Client: The target is a secretion system C-terminal sorting domain-containing protein from Bacteroidota.

Target sequence: MKKILTIALTVVSINLISQSFAVQENNMSLSGQYTDNDFSKNTFLEAFLDDSLTWEIVVDSMPSTWEFSNCFPTCYTVGVTSGDLVISNGQSYYLNCHIYPNNTAGEGIITMKISSITGTTEFVTWHGVAGNVGIINDFFNQKDKIKRIYNLNGQIVNDLIPNNIYIIELQNGLIYKTFVTN

Starting minibinder sequence: QYILNSEGGGYRLPESKEEIAEFVSSLEEGVRKAVAAGEESETSRRLFELFAEYQRAAAAGASREALRRIARFIVPVFHQFLRSMKVPDLQ

Predicted complex (target, then binder):
Amino acid sequence: MKKILTIALTVVSINLISQSFAVQENNMSLSGQYTDNDFSKNTFLEAFLDDSLTWEIVVDSMPSTWEFSNCFPTCYTVGVTSGDLVISNGQSYYLNCHIYPNNTAGEGIITMKISSITGTTEFVTWHGVAGNVGIINDFFNQKDKIKRIYNLNGQIVNDLIPNNIYIIELQNGLIYKTFVTN
Amino acid sequence: QYILNSEGGGYRLPESKEEIAEFVSSLEEGVRKAVAAGEESETSRRLFELFAEYQRAAAAGASREALRRIARFIVPVFHQFLRSMKVPDLQ
């Protein structure tokens, strides 16, 4: 009498991770005037495993006078378009790119590819818009959406006195601080 | 007239020395009022150093372009100051 050994392989496969990392925000939109010195907006890379990564700029669609610098995993000079890093399980890494319009109005896109030898790949994109004269009107275009204005003590006020800082609450619940000059 | 928001956004620096001086003076007045209201920070101290640098350069007869360049450095630090300020309890 031969016993047949049946091995039941239970694969507890809960999207068991092919990913060694993830990026919290893959698309950043930046806007300002063409005379701004520096546009940036950061995100974070979350490591789920120890790994070795590469980063590379794979899209550079900017006016020829625009420059960028990468600040991931450390800050590089203009002209550096690729590099390597090691990540440790459970760590969070600052990820940022700076766009320099150099006094040229326009629009540009920078996309970084981040990949590992274990197969994880992510793309991170910065879309920059450097306007010309007149961007100031964005505040006035939102005036109909203002719910309340507060002073720095949190008290409601009815108007903006120049050279003071105020807190703007919009109808959609967003809150920001504003300053108006003479 | 200029509007600066904590969320950033576009701005255009003035072109003439007189307008640049008025703009910088308005920012300095705003920071001094906020510090007097208890909003002193590392960023406000950086701003006062830049305001002093601007004033020294102006007193030394610096060119419009040199003064405008200092103002270009003031604006990002002013945005950082706005962003770093706490929102009080709102009524």

Consultant: All structures and binding effects here are computed predictions, untested by experiment.

Client: Does binding rise after the binder mutations S6T+R12E?

Consultant: No, predicted binding stays about flat, so the starting design remains the template, our running best. T6 keeps the hydroxyl of S6 and repeats its hydrogen bonds and packing with target K177. Loop residue R12 only grazes target Q33, and E12 has no lasting partner, so little changes at either site, although the binder shifts.

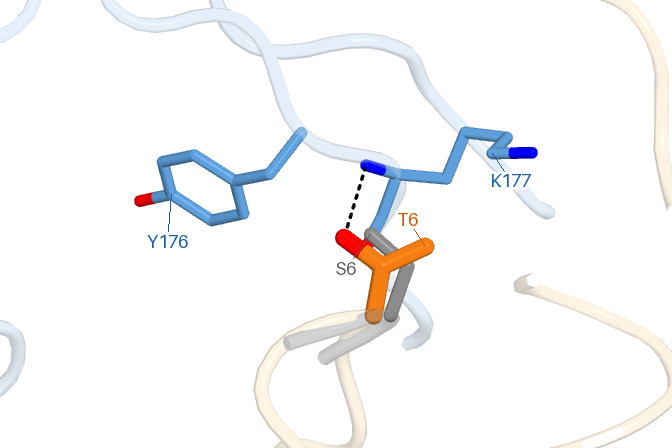
S6T beside target Y176 and K177, with the old binder overlaid on the new pose, the old side chain gray, the new one orange and target residues blue. The close-ups each come from a single predicted structure, whose polar contacts are dashed; the text goes by what most predictions agree on, which may be fewer bonds.

Client: Does the S84Q+Q91E variant gain or lose affinity?

Consultant: Neither; predicted affinity is conserved. In helix 3, Q84 just reaches target Y94, where S84 has no stable contact. At the binder's tail, E91 loses the packing on target Q155 but keeps the backbone hydrogen bond with G154, which needs no particular side chain.

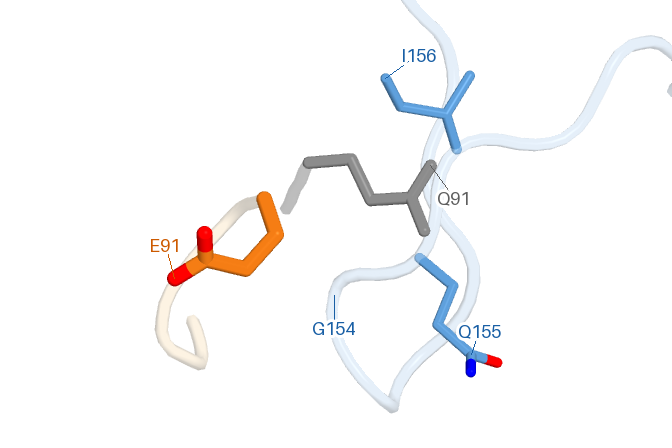
Q91E with target G154, Q155 and I156.

Client: Would E7R+K33F be a step backward?

Consultant: Yes, predicted binding worsens. In the template, loop residue E7 rests on target Y176, and K33 in helix 1 hydrogen-bonds to target N163 and N164. Arginine reverses the first charge, and a phenylalanine side chain cannot donate those bonds. Either could matter, but the variant cannot be placed reliably, so its contacts are unknown.

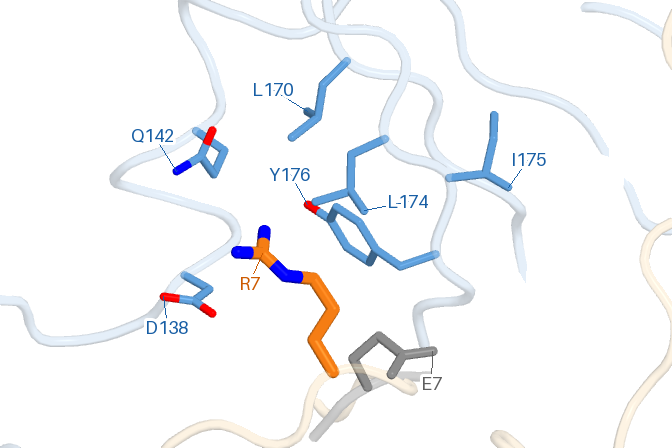
E7R with target D138, Q142, I175 and Y176.

Client: Does binding rise after L4I+K86P?

Consultant: Yes, it is predicted to rise, and this becomes the template. In the binder's strand, I4 keeps the backbone pairing with target F179, while neither K86 nor P86 holds onto the target. The pose adjusts, bringing binder Y11 and L13 to target N37 and binder R46 to target T74. Isoleucine suits strands and proline stiffens loops, so conformation may be responsible, but neither mutation can be credited alone.

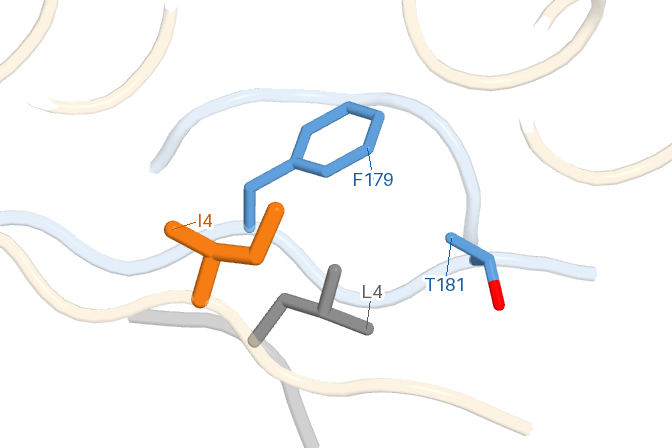
L4I with target F179 and T181.

Client: Does F78V+P88L gain or lose affinity against this template?

Consultant: It loses a great deal of predicted affinity. F78 in helix 3 lies against target F179, and P88 in the tail against target N153 and I167. Valine may leave a hollow where the ring sits, and leucine may loosen the tail. With no trustworthy placement for the variant, both ideas are tentative.

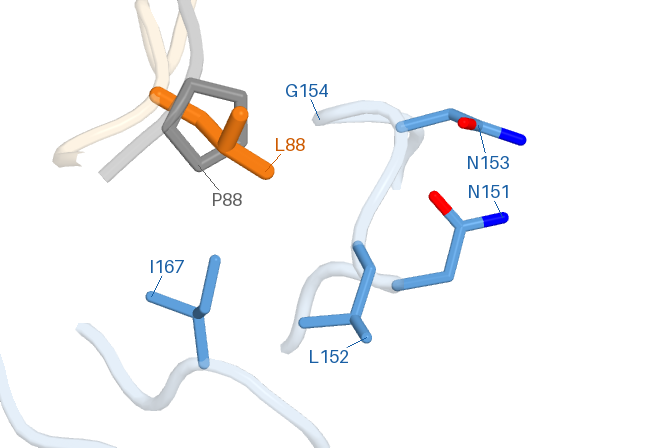
P88L, with the variant overlaid on the earlier design's pose, near target L152, N153, G154 and I167.

Client: Would F81V+L90K set the binder back?

Consultant: Yes, modelled binding worsens. F81 in helix 3 contacts target I165, which the shorter valine no longer holds. In the tail, K90 preserves leucine's packing on target Y150 and forms a salt bridge with E169, but sits near the target's positive R148. Lost hydrophobic contact, repulsion or both may outweigh the bridge.

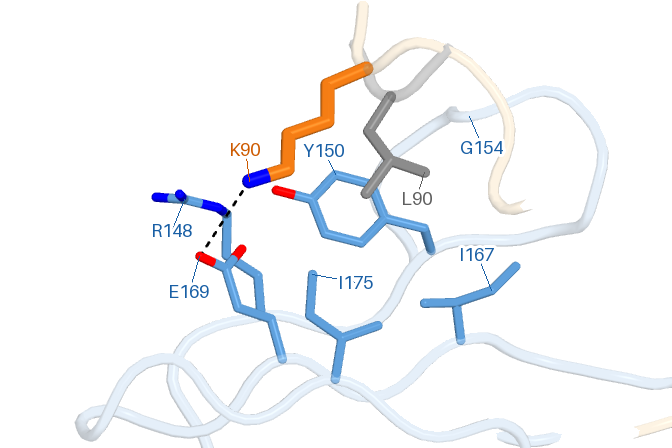
L90K with target R148, Y150 and E169.

Client: Is binding stronger after P76L+P88F?

Consultant: No, it is predicted to stay level, and the template stands. In helix 3, L76 gives up proline's contact with target H98. F88 keeps target I167 and trades N153 for G154 as the pose moves, suggesting that this tail position can accommodate a larger nonpolar group.

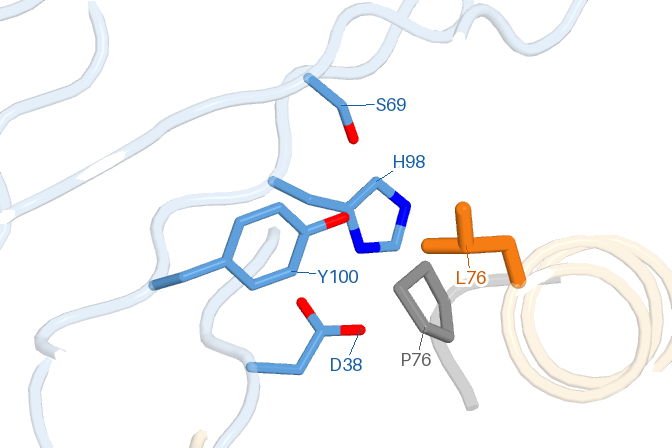
P76L with target D38, S69, H98 and Y100.

Client: Does L13R+F23I gain or lose affinity?

Consultant: It loses affinity in the prediction. Loop residue L13 leans on target N37, and F23 in helix 1 on target T181; neither replacement maintains a contact. The binder shifts, and its N5 and K33 lose hydrogen bonds to target T178 and N164. The original side chains may help seat the binder, even against polar partners.

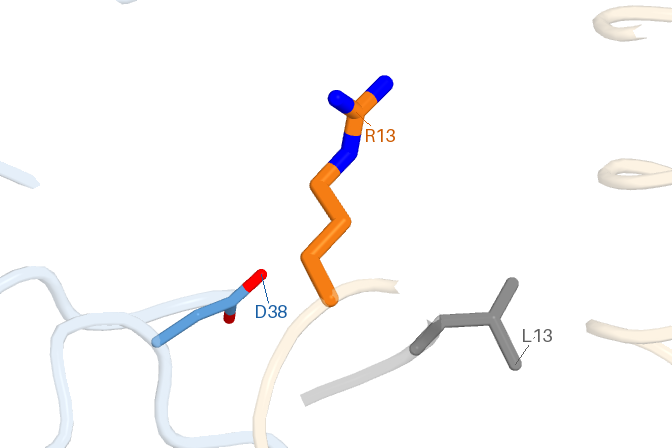
L13R near target D38, with the old binder superposed on the new pose.

Client: Would V75K+P76A be a step backward?

Consultant: No, a predicted step forward, and both mutations join the template. V75 brushes target D38 and P76 contacts target H98, yet neither replacement has a steady partner in this model, so direct contacts don't explain the gain. Removing proline may regularize helix 3, whose F78 now reaches target I165 and whose R83 backbone bonds to target K177. However, the earlier variant with L76 also lacks that proline and shows no gain.

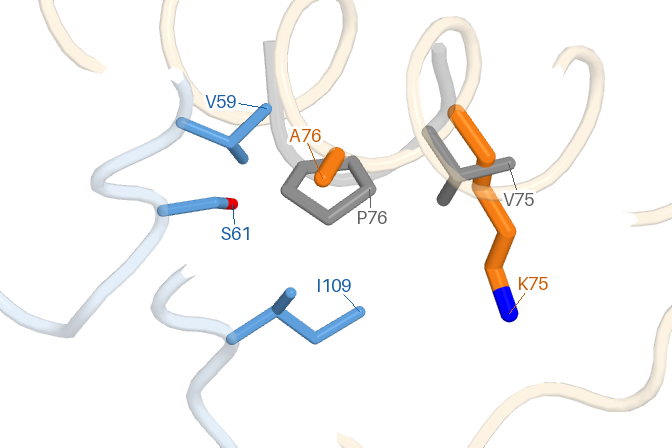
V75K+P76A with target V59, S61 and I109, the old binder overlaid on the new pose.

Client: Does binding rise after R83F+D89P?

Consultant: Yes, predicted binding rises sharply, making this the template. At the end of helix 3, F83 retains the backbone bond to target K177 and adds packing against target N42 and Y94. Binder H79 also settles against target H98. P89, like D89, only skims target N153 and G154. The ring's new packing is a plausible cause, though proline could contribute by restraining the tail.

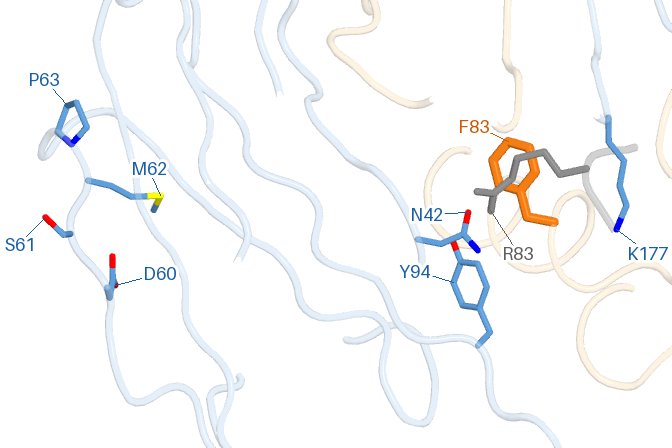
R83F with target N42, Y94 and K177.

Client: Does I4L+G10N gain or lose affinity?

Consultant: Neither; computed affinity holds, and the template keeps I4 and G10. L4 makes the same backbone bond with target F179. In the following loop, N10 exchanges glycine's backbone bond to target N137 for a bond to target S31 and packing on D36 and F39. Binder H79 and V87 lose contacts, perhaps offsetting these additions.

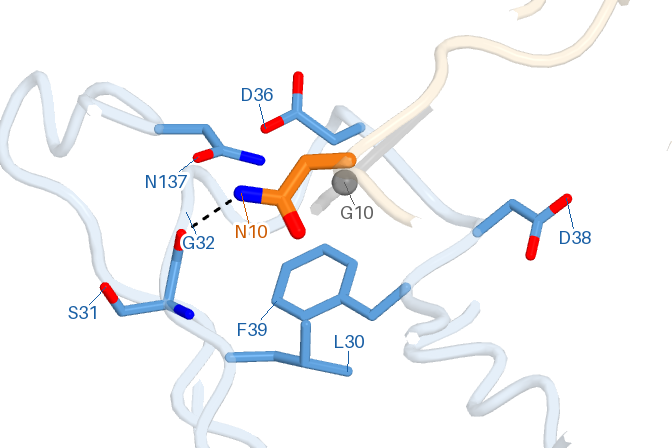
G10N with target S31, D36, F39 and N137.

Client: Would H79Q+Q80D be a setback?

Consultant: Yes, predicted binding worsens greatly. In helix 3, H79 lies against target H98 and Q80 against target Y94. Q79 instead hydrogen-bonds to target S40, while the shorter, charged D80 hardly reaches target Y94 or C75. Binder F83 also moves from target N42 to F44. This aromatic patch seems to reward close packing, though the two mutations' effects can't be separated.

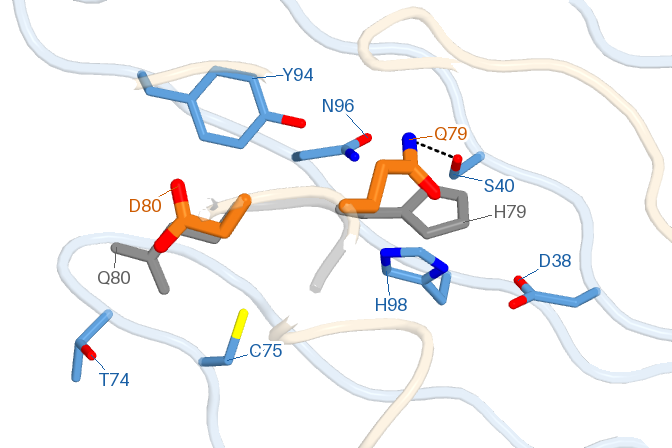
H79Q+Q80D with target S40, C75, Y94 and H98.

Client: Does binding improve with G10W+R46Q?

Consultant: No, it stays flat in the prediction, so neither is kept. W10 retains the backbone bond to target N137 and spreads over a patch including target L30, F39, P101 and V129. In helix 2, Q46 loses arginine's hydrogen bonds to target T74 and C75. A gain and a loss may cancel, or the extra surface may simply add little.

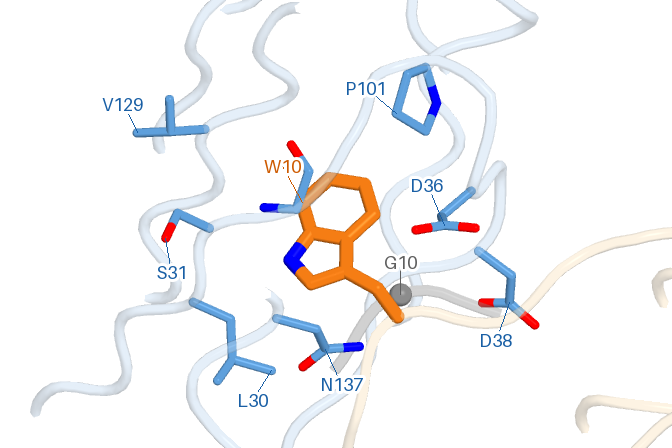
G10W with target L30, D36, P101, V129 and N137.

Client: Does H79N+F81I gain or lose affinity?

Consultant: It is expected to lose affinity. N79 still contacts target H98, but I81 lets go of target I165. That echoes F81V and suggests that smaller, branched side chains lack the reach of phenylalanine here, although each comes with a second mutation.

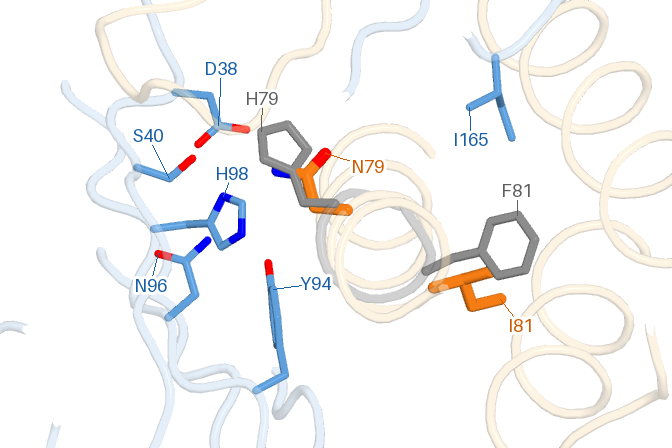
H79N+F81I with target Y94, H98 and I165.

Client: Would F73Q+A76T be a step backward?

Consultant: Yes, a large one for predicted binding. F73 in helix 3 covers target C75, Y76 and T77, and glutamine holds none of them. A76, which touches target H98 in the current template, becomes a threonine that only grazes target T125. Binder R69 also loses its salt bridge to target E67. Losing the ring probably hurts, and threonine is less suited to a helix than alanine.

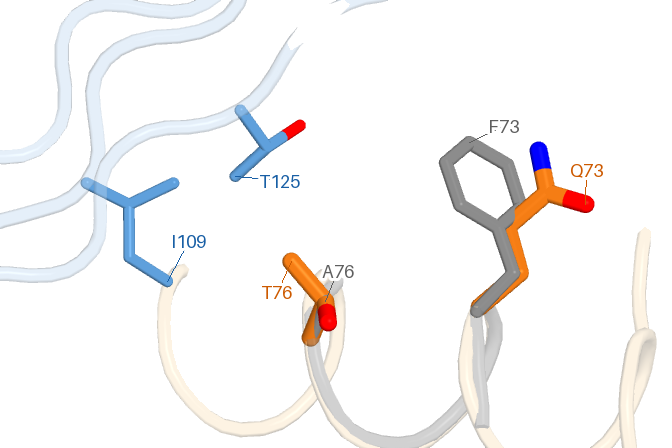
F73Q+A76T with target I109 and T125, the old binder superposed on the new pose.

Client: Does binding rise after A76L+F83V?

Consultant: No, predicted binding falls steeply. L76 keeps target H98 and adds C71 and C75, but binder F73 and V77 lose their own contacts with C75. V83 keeps target Y94 and K177 but loses N42. Leucine at 76 appears tolerated in the earlier step, which points toward the missing F83 ring, though leucine may crowd its neighbours in this template.

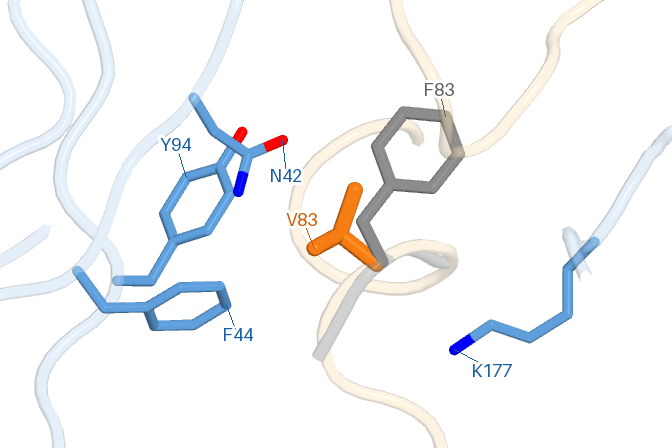
F83V with target N42, F44, Y94 and K177.

Client: Does Y2I+F78L gain or lose affinity?

Consultant: It loses modelled affinity. Y2 packs against target T181 and pairs with its backbone, whereas I2 only brushes target T178 to V180. The binder's strand slips by a residue: Q1 now pairs with target T181 and I3 with target F179, while S6 loses its pairing with target K177. L78 still contacts F179, so the slip may be the cost, although leucine also offers less surface than phenylalanine.

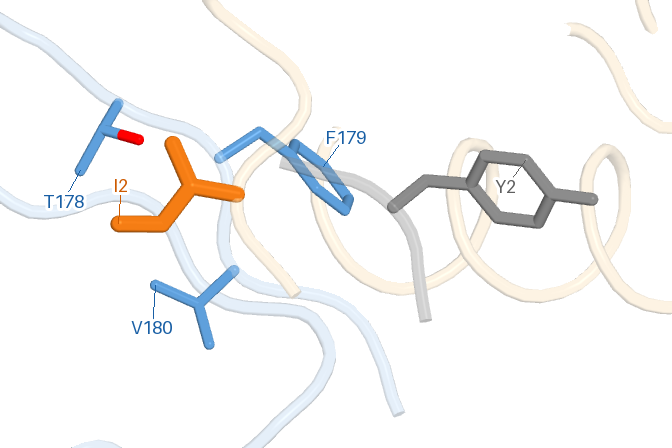
Y2I with target T178, F179 and V180, the old binder overlaid on the new pose.

Client: Would F73Y+L82V set the binder back?

Consultant: Yes, predicted binding is much worse. Y73 preserves the ring's packing on target C75, Y76 and T77 and adds a hydrogen bond to the C75 backbone. Further along helix 3, V82 keeps target I165 but loses K177. Binder S6 also loses its bonds to K177, and binder E7 leaves target Y176. Leucine may brace the place where helix and strand meet the target, though a penalty from the new hydroxyl can't be excluded.

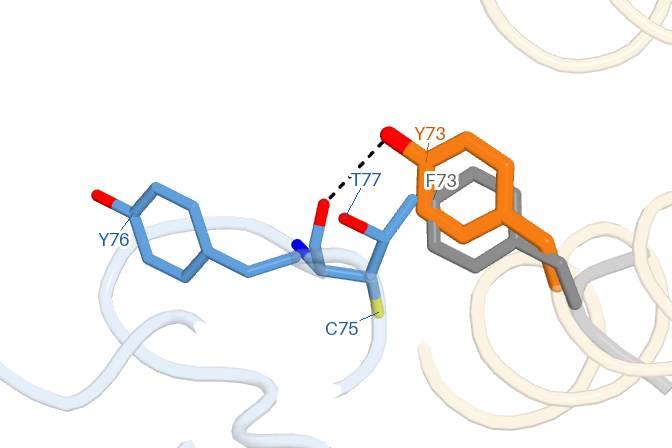
F73Y with target C75, Y76 and T77.

Client: Which design comes out best overall?

Consultant: The one carrying L4I+V75K+P76A+R83F+K86P+D89P. It is predicted to bind far better than the start, with a confidently modelled interface in which K75 does form a salt bridge with target D38.

Final sequence: QYIINSEGGGYRLPESKEEIAEFVSSLEEGVRKAVAAGEESETSRRLFELFAEYQRAAAAGASREALRRIARFIKAVFHQFLFSMPVPPLQ

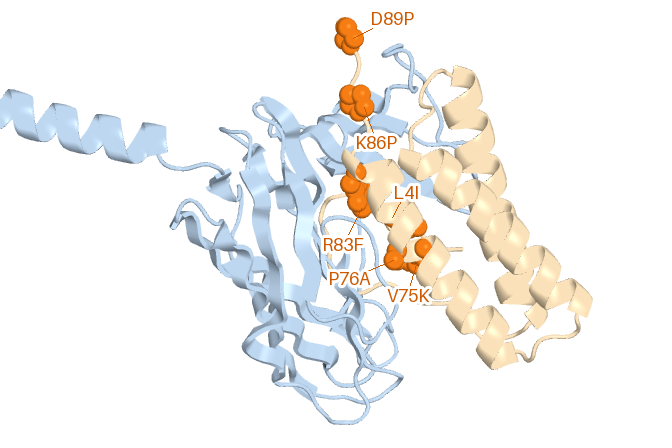
The whole final complex, with the target pale blue, the binder pale orange and side chains that differ from the start as orange spheres.

Client: What does this target want from a binder?

Consultant: The predictions favor backbone pairing of binder positions 2, 4 and 6 with target T181, F179 and K177, held in that register. Alongside it, helix 1 offers F23 to target T181 and hydrogen-bonding side chains, including K33, to target N163 and N164.

On helix 3, they favor large hydrophobic groups: F73 on the target's C75 to T77 loop, F78 on target F179, F81 and L82 around target I165, and F83 against target N42 and Y94. Between these, a small A76 and a positive K75 fit well, with H79 and Q80 lying against target H98 and Y94. Prolines at 86 and 89 suit the tail, while binder positions 10, 12, 84 and 91 appear permissive.

Because the mutations come in pairs, individual preferences remain inferences. Still, the predictions argue against shrinking the hydrophobic side chains at 78, 81, 82 and 83, putting positive charges in place of L13 or L90, or giving up close packing for an extra hydrogen bond or salt bridge.